# Fitting an antibody Fv to a Flavobacteriaceae cytochrome c

A phenylalanine on a helix sits at the centre of this site, with charged residues and a mostly nonpolar loop nearby. The target is a mono/diheme cytochrome c family protein from Flavobacteriaceae. All structures and binding effects here, however believable, are computed rather than measured.

Target: MRLYLIVLLIIEYFSFSQNPYSTRDSKNYLSAERTITDTTLTKSIKRGAIIYADFCVQCHMENGDGVRNTYPPLAKADFLLTNKQESIRAIKYGIKGKITVNGGIYNSTMPPLGLYDDEVADVMNYISNSWGNTSKLVTEKDVQLINN

Starting Fv: VH: EVQLQQSGPELVQPGASVKISCKTSGYTFNPLNMHWVKQSHGKSLEWIGGIFAAIDRISYKQSFKDKATLTVDKSSSTAYMELNSLTSEDSAVYYCATRRYDYWGQGTLVTVSA VL: DILLTQSPAILSVSPGERVSFSCRASQSVDEFLHWFQQRINGSPRLLIEYADELVSGIPSRFSGSGSGTDFTLTINSVESEDIADYYCQQRTSLPSTFGSGTKLEIK

Folding the sequences together gives this model.
Amino acid sequence: MRLYLIVLLIIEYFSFSQNPYSTRDSKNYLSAERTITDTTLTKSIKRGAIIYADFCVQCHMENGDGVRNTYPPLAKADFLLTNKQESIRAIKYGIKGKITVNGGIYNSTMPPLGLYDDEVADVMNYISNSWGNTSKLVTEKDVQLINN
Amino acid sequence: EVQLQQSGPELVQPGASVKISCKTSGYTFNPLNMHWVKQSHGKSLEWIGGIFAAIDRISYKQSFKDKATLTVDKSSSTAYMELNSLTSEDSAVYYCATRRYDYWGQGTLVTVSA
Amino acid sequence: DILLTQSPAILSVSPGERVSFSCRASQSVDEFLHWFQQRINGSPRLLIEYADELVSGIPSRFSGSGSGTDFTLTINSVESEDIADYYCQQRTSLPSTFGSGTKLEIK
């Protein structure tokens, strides 16, 4: 019964999450002193939200909390916030093997997603600036420099 | 250059099934993430569904959920769409397209004889 | 489903004229509206992503603008090769939807 309830909620959840952008603090990005950089980052975050809903939310959940012992969190995740290049590599090429995130051990496989380098940058900007995370712009060039 | 080569035109009777192939080439990394689109004569484009093989996800427009079946064969870099229980309303050109819609197949004309 | 309404259904212009295509969405799609060209007997060809980003290899006479619900594709100086049907598309809300199209004709 609880398993069927979770499955039904996930299905309804995906239907309702078609507007993941509406609650972001986009107004805060319009301060005059950061207009160019904030506009570029804001557009990237918006595109990234769509990529996240399409490819990432199934495992990492809408709130970025992941699933305990199975899929690591992205919300306030030490791995994401302190290992930018490795996070980019994981999205670009996938990752398998044991990693530690916020003291938890995870040993699942994340497959390569087939995203373009600009899309990897966009989803990095979304996850790195959602759920209380804050990080500087990731560019397509930054992603292009990361090899497996 | 990325290319999507679809199977040739189909003339079929009502109630039959047809399986359209979409062979991809020119990718350095080929994730087989594909969309399928219907275009009836003189009409707009209608999204049928998408298969995102990289994450084992298949999505269908509700009206096609019992009509179309999307599959891939990674070893041959080929995506497939099967249409079942064909009627004259299924007569159309069917396209495959890459996930970002930047590359399209040439289209497959399906004609269901009255 | 998000309805995309394109107007007019047919645009008839002379070579060298500036022409604009309208697309209206039934609800906001932010900047996530895309434009396609389809020549007779051809496959759709992506022209513009994200309202205003010209796709590589598309002539610079094409441009896009808009956000939210109102979007415009513009051809600055129409050429005979631009005779085609033009479609807008949104992908952010499933099912992905296309507009009804605008046919461009040369007088």

H: and L: mark heavy- and light-chain residues, numbered sequentially along each chain, while target residues have no prefix. Initially, the heavy chain covers Asp54, Phe55 and much of the stretch from Pro112 to Glu119, and the light chain meets Lys46, Arg47 and Ile50. Each design is compared with its parent, the best so far, and its replacements carry forward only if it ranks higher.

## H:Arg57Ile/L:Leu94Phe

H:Arg57 in CDR-H2 forms a salt bridge with Asp54 and hydrogen-bonds to its backbone, while L:Leu94 in CDR-L3 has no stable contact. Predicted binding is reduced. The pose shifts, H:Ile57 only grazes Asp54 and Gln58, and L:Phe94 finds no partner. Losing the arginine's polar contacts is the likeliest cause.

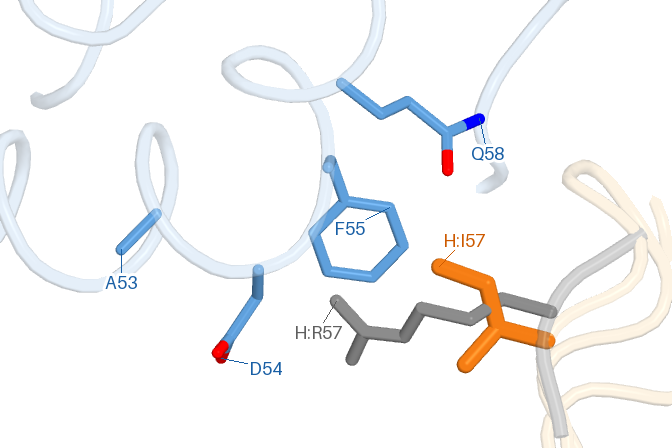
H:Arg57Ile near Asp54 and Gln58, with the old side chain gray, the new one orange and target residues blue. These views use one predicted model apiece and draw its polar contacts as dashes; a bond that most other predictions lack is treated as absent in the text.

## H:Ala53Val

H:Ala53 in CDR-H2 makes no lasting target contact. With valine, predicted binding is essentially unchanged. The new side chain is equally unengaged, but the pose moves and H:Arg57 loses its salt bridge, suggesting that this charge pair is dispensable.

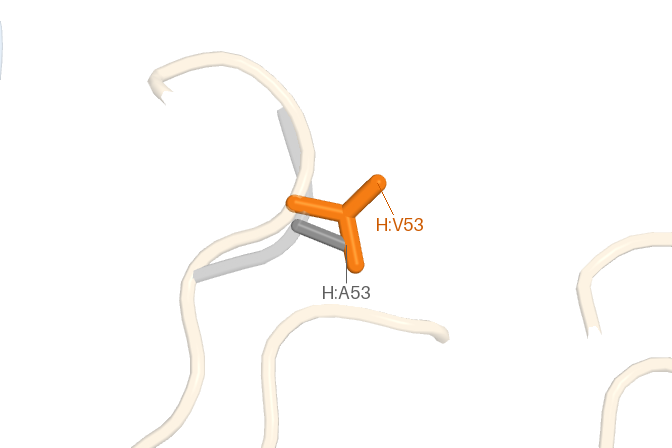
H:Ala53Val, with the old binder laid onto the new pose and no target residue close enough to draw.

## H:Ala54Val/H:Asp102Tyr

H:Ala54 in CDR-H2 rests against Leu113, and H:Asp102 in CDR-H3 hydrogen-bonds to Tyr116. The design ranks about level with the parent. Valine reaches both Leu113 and Gly114, whereas the new tyrosine holds no contact. A gain may offset a loss, or neither may matter much.

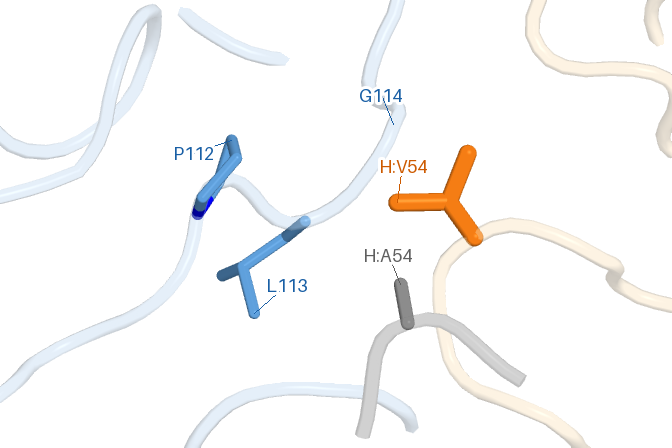
H:Ala54Val beside Pro112, Leu113 and Gly114.

## H:Ala54Gly/L:Thr92Ile

H:Ala54 touches Leu113, and L:Thr92 in CDR-L3 lies against Ile50. The pair is expected neither to help nor to hurt. Both new residues make only glancing contacts, but H:Pro31 settles onto Pro112 and Leu113 in the shifted pose, perhaps compensating.

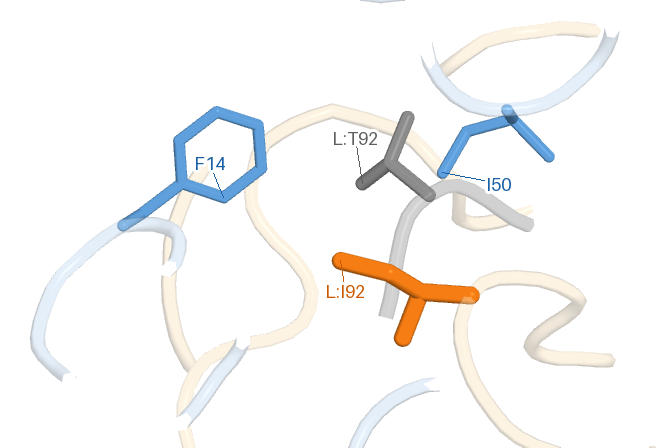
L:Thr92Ile with Phe14 and Ile50.

## H:Pro31Ser/L:Phe32Thr

H:Pro31 in CDR-H1 has no regular partner, while L:Phe32 in CDR-L1 spans Lys46, Arg47 and Ile50. Predicted binding stays about the same. Serine skims Gly114 and threonine keeps only Ile50. The pose adjusts, and new CDR-H2 contacts with Ala53, Asp54 and Gln58 may make up for the missing ring.

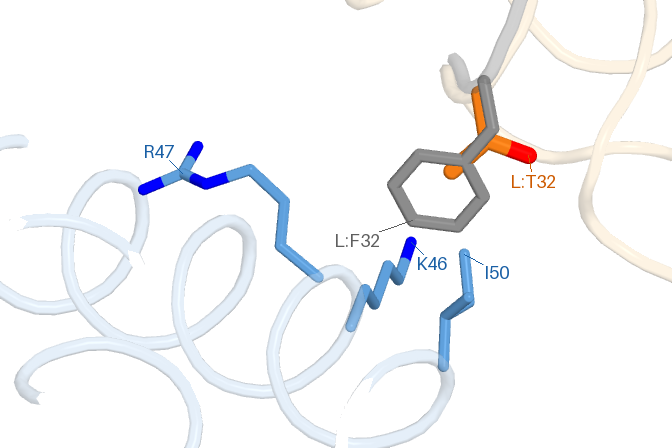
L:Phe32Thr facing Lys46, Arg47 and Ile50.

## H:Asn33Phe/H:Arg57Asn

H:Asn33 in CDR-H1 brushes Leu113 and Gly114, and H:Arg57 holds Asp54. This design ranks far lower. H:Phe33 makes no stable contact, and H:Asn57 only just reaches Gln58. Asparagine is probably too short to stand in for arginine, though the bulky phenylalanine may share the blame.

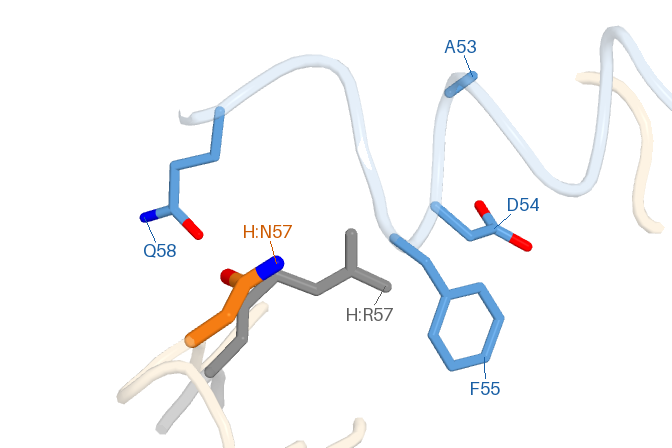
H:Arg57Asn near Asp54 and Gln58.

## H:Arg100Trp/L:Glu31Thr

H:Arg100 in CDR-H3 forms a salt bridge with Asp118 and lies against Tyr116 and Glu119, while L:Glu31 in CDR-L1 pairs with Lys46. The replacements are expected to reduce affinity sharply. The Fv cannot be placed reliably, so its new contacts are unknown. Removing complementary charges on both sides of the site is a plausible cause.

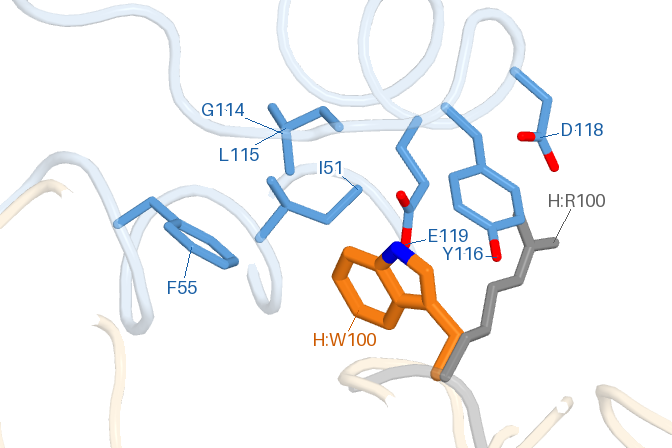
H:Arg100Trp laid onto the parent's pose, near Tyr116, Asp118 and Glu119.

## L:Thr92Ile

L:Thr92, which contacts Ile50, is now replaced alone. Predicted binding is improved, and this becomes the parent. In a shifted pose, isoleucine merely grazes Arg24, while L:Asp30 gains a hydrogen bond to Tyr29. The benefit may come from repositioning, since the isoleucine's own contact explains little. H:Ala54Gly apparently masks it in the earlier pairing.

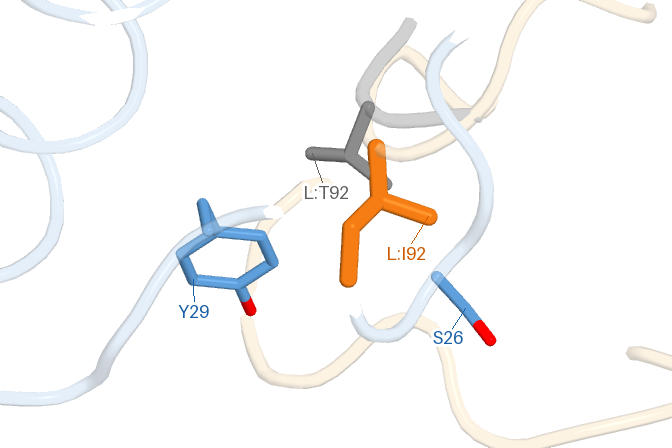
L:Thr92Ile near Ser26 and Tyr29, with the old binder laid onto the new pose.

## H:Arg57Ile

In the new parent, H:Arg57 still engages both the side chain and backbone of Asp54. Isoleucine alone is expected to hurt. It leans on Leu9 and Gln58 as the pose moves, and L:Asp30 loses Tyr29. Nonpolar packing seems a poor substitute for the arginine's polar bonds.

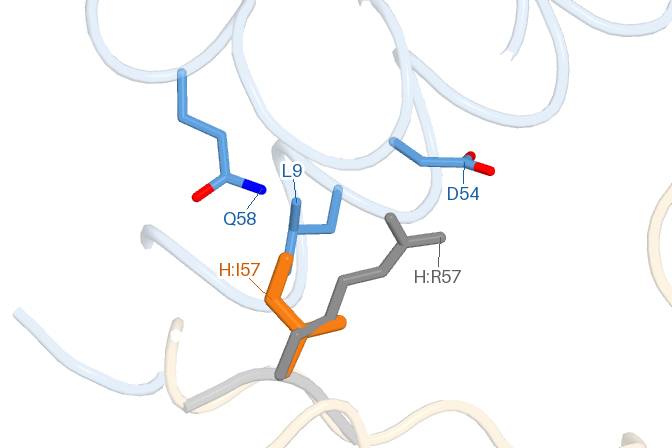
H:Arg57Ile with Leu9, Asp54 and Gln58, the old binder laid onto the new pose.

## H:Pro31Glu

H:Pro31 now sits against Gly114. The ranking hardly moves with glutamate, which keeps that contact while several others rearrange. This position appears tolerant of quite different side chains.

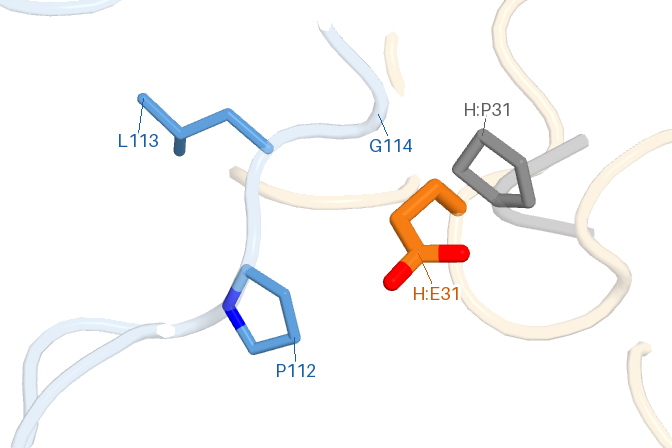
H:Pro31Glu beside Pro112, Leu113 and Gly114.

## H:Ser59Leu

H:Ser59 in CDR-H2 has no consistent target contact. The design ranks higher and takes over as parent. Leucine meets Tyr21, plausibly adding hydrophobic contact that serine cannot offer. The gain comes despite losses elsewhere, including the salt bridge between H:Arg57 and Asp54.

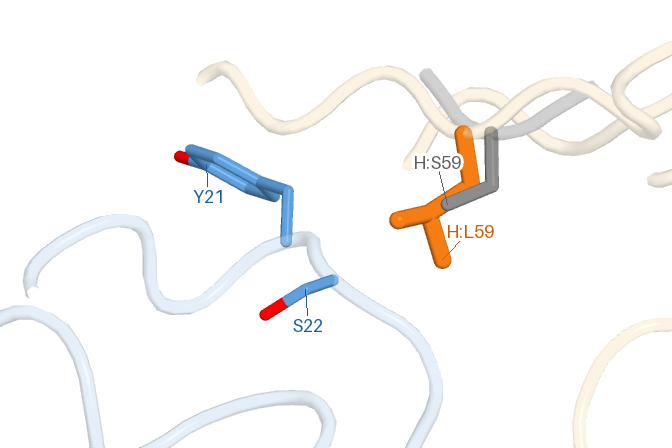
H:Ser59Leu next to Tyr21 and Ser22.

## H:Arg57Ile with H:Leu59 in place

H:Arg57 now touches Pro20 and Asp54 and hydrogen-bonds to the backbone of Ala53 and Asp54. Predicted binding is greatly reduced by the replacement. Isoleucine scarcely reaches Asp54 and Gln58, the pose shifts, and H:Ile55 loses its backbone hydrogen bond to Gln58. With no salt bridge left to lose, the result points to hydrogen bonding with the target backbone as the arginine's main job.

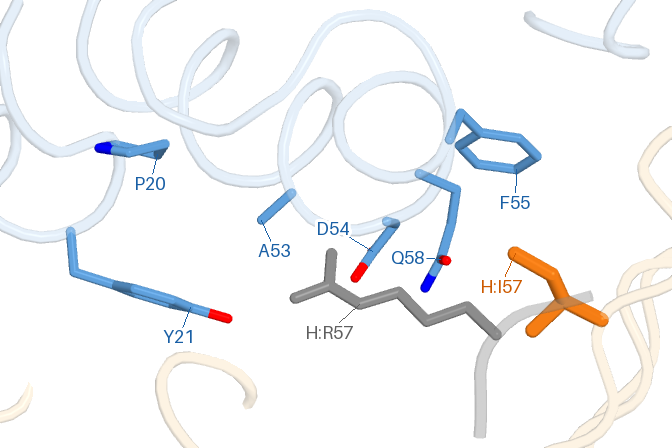
H:Arg57Ile among Pro20, Ala53, Asp54 and Gln58.

## H:Phe52Tyr/L:Leu94Ile

H:Phe52 in CDR-H2 covers Asp54 and Phe55, and L:Leu94 now contacts Arg24. No clear change in affinity is predicted. Both new residues keep the same partners, as suits conservative replacements, and the added hydroxyl finds no hydrogen bond to the target.

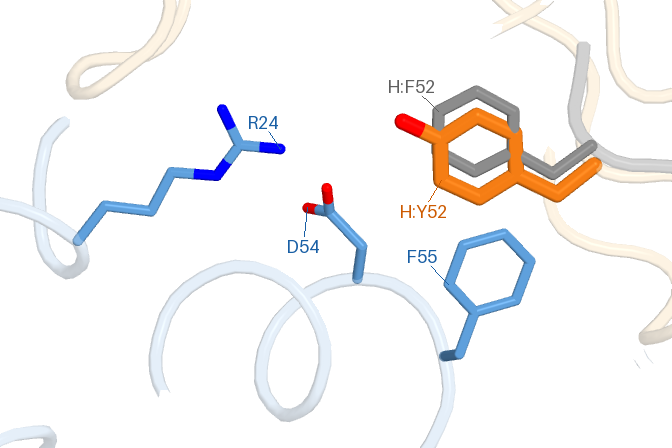
H:Phe52Tyr with Arg24, Asp54 and Phe55.

## H:Arg57Lys/L:Leu94Tyr

H:Arg57 bonds to the backbone of Ala53 and Asp54, while L:Leu94 rests on Arg24. Together the replacements are expected to enhance affinity, and both carry forward. Lysine preserves the backbone bonds, and tyrosine lies against Asp54 and hydrogen-bonds to it. That added bond may explain the gain, but neither replacement is tested alone.

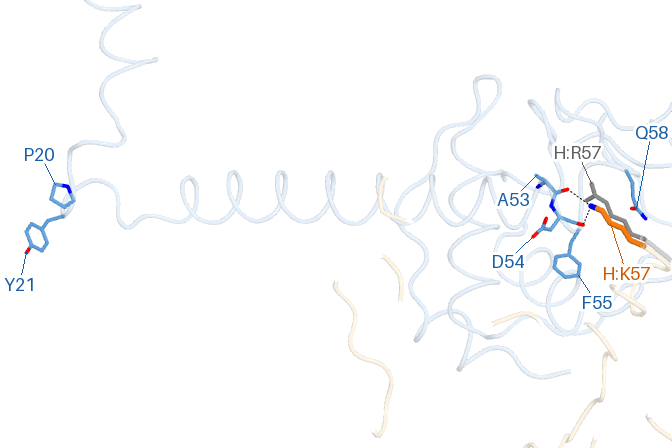
H:Arg57Lys near Pro20, Ala53 and Asp54.

## H:Ile55Tyr/L:Tyr94Leu

H:Ile55 in CDR-H2 contacts Phe55 and bonds through its backbone to Gln58, while L:Tyr94 holds Asp54. Predicted binding is strongly reduced. H:Tyr55 touches Phe55, Gln58 and Leu113 and bonds to the target backbone, but L:Leu94 trades Asp54 for Tyr21. H:Phe29 and H:Asn33 also lose packing contacts. Crowding by the larger residue and loss of the light chain's bond to Asp54 could both contribute.

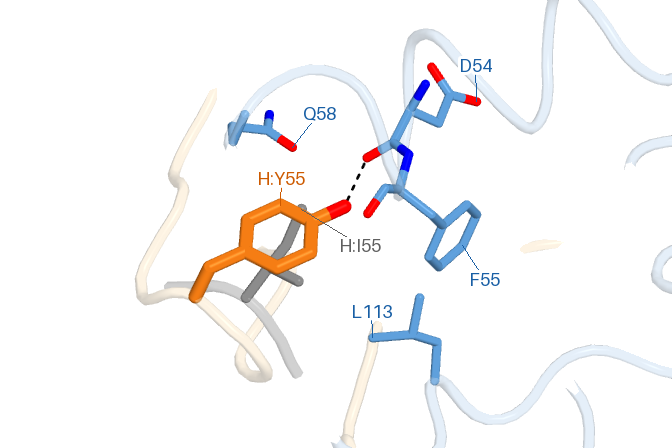
H:Ile55Tyr among Asp54, Phe55, Gln58 and Leu113, with the old binder laid onto the new pose.

## H:Phe29Trp

H:Phe29 in CDR-H1 lies over Pro112 and Gly114. Tryptophan leaves predicted binding about where it is. It retains only Gly114, so this loop seems to offer nothing extra to a larger ring.

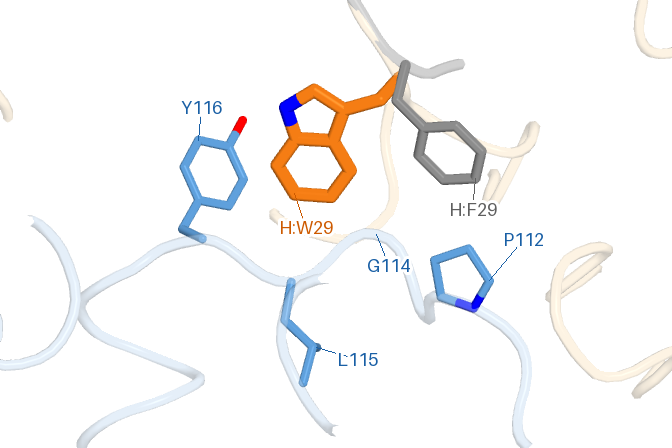
H:Phe29Trp beside Pro112, Gly114, Leu115 and Tyr116.

## H:Lys57Tyr/L:Tyr50Thr

H:Lys57 bonds to the backbone of Ala53 and Asp54, and L:Tyr50 in CDR-L2 leans on Arg47. The design ranks lower. H:Tyr57 instead contacts Gln18 and Gln58 and hydrogen-bonds to Asn19, threonine hardly reaches Arg47, and H:Ile55 loses its bond to Gln58. The missing backbone bonds probably matter, though weaker packing at Arg47 may too.

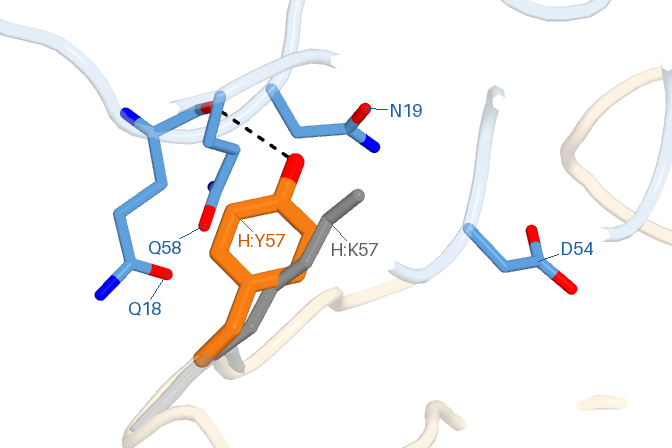
H:Lys57Tyr near Gln18, Asn19, Asp54 and Gln58, with the old binder laid onto the new pose.

## What this target wants

The best design is H:Arg57Lys/H:Ser59Leu/L:Thr92Ile/L:Leu94Tyr, which ranks far above the start and has a confidently predicted interface.

Final Fv: VH: EVQLQQSGPELVQPGASVKISCKTSGYTFNPLNMHWVKQSHGKSLEWIGGIFAAIDKILYKQSFKDKATLTVDKSSSTAYMELNSLTSEDSAVYYCATRRYDYWGQGTLVTVSA VL: DILLTQSPAILSVSPGERVSFSCRASQSVDEFLHWFQQRINGSPRLLIEYADELVSGIPSRFSGSGSGTDFTLTINSVESEDIADYYCQQRISYPSTFGSGTKLEIK

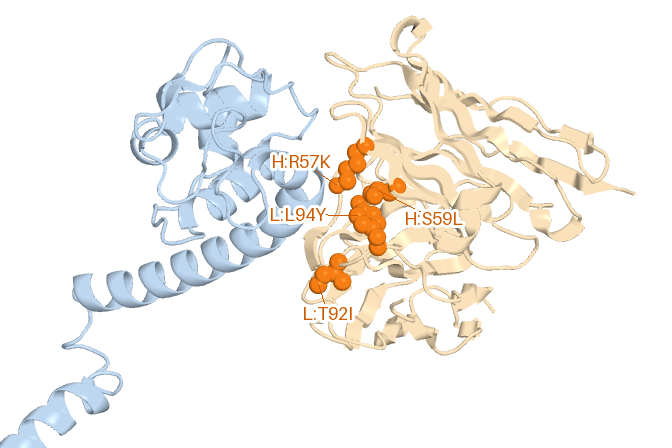
The final complex, with the target pale blue, the binder pale orange and side chains that differ from the start as orange spheres.

The predictions favor a long, positively charged hydrogen-bond donor at H:57, lysine or arginine, reaching the backbone of Ala53 and Asp54. Lysine does well alongside L:Tyr94, which also engages Asp54. Next door, Phe55 is surrounded by H:Asn33, H:Phe52, H:Ile55 and H:Arg99.

Complementary charges flank this centre. H:Arg99 and H:Arg100 pair with Glu119 and Asp118, while L:Glu31 and L:Glu53 pair with Lys46 and Arg47. Aliphatic side chains at H:59 and L:92 are also favored, although neither keeps a clear contact in the final model, so their role is uncertain. H:29, H:31 and H:54, facing the loop from Pro112 to Gly114, tolerate replacement without evident gain.

The clearest thing to avoid is isoleucine at H:57. On the weaker evidence of paired replacements, the predictions also disfavor asparagine or tyrosine there, aromatic rings at H:33 or H:55, and removing the charges of H:Arg100 and L:Glu31 together.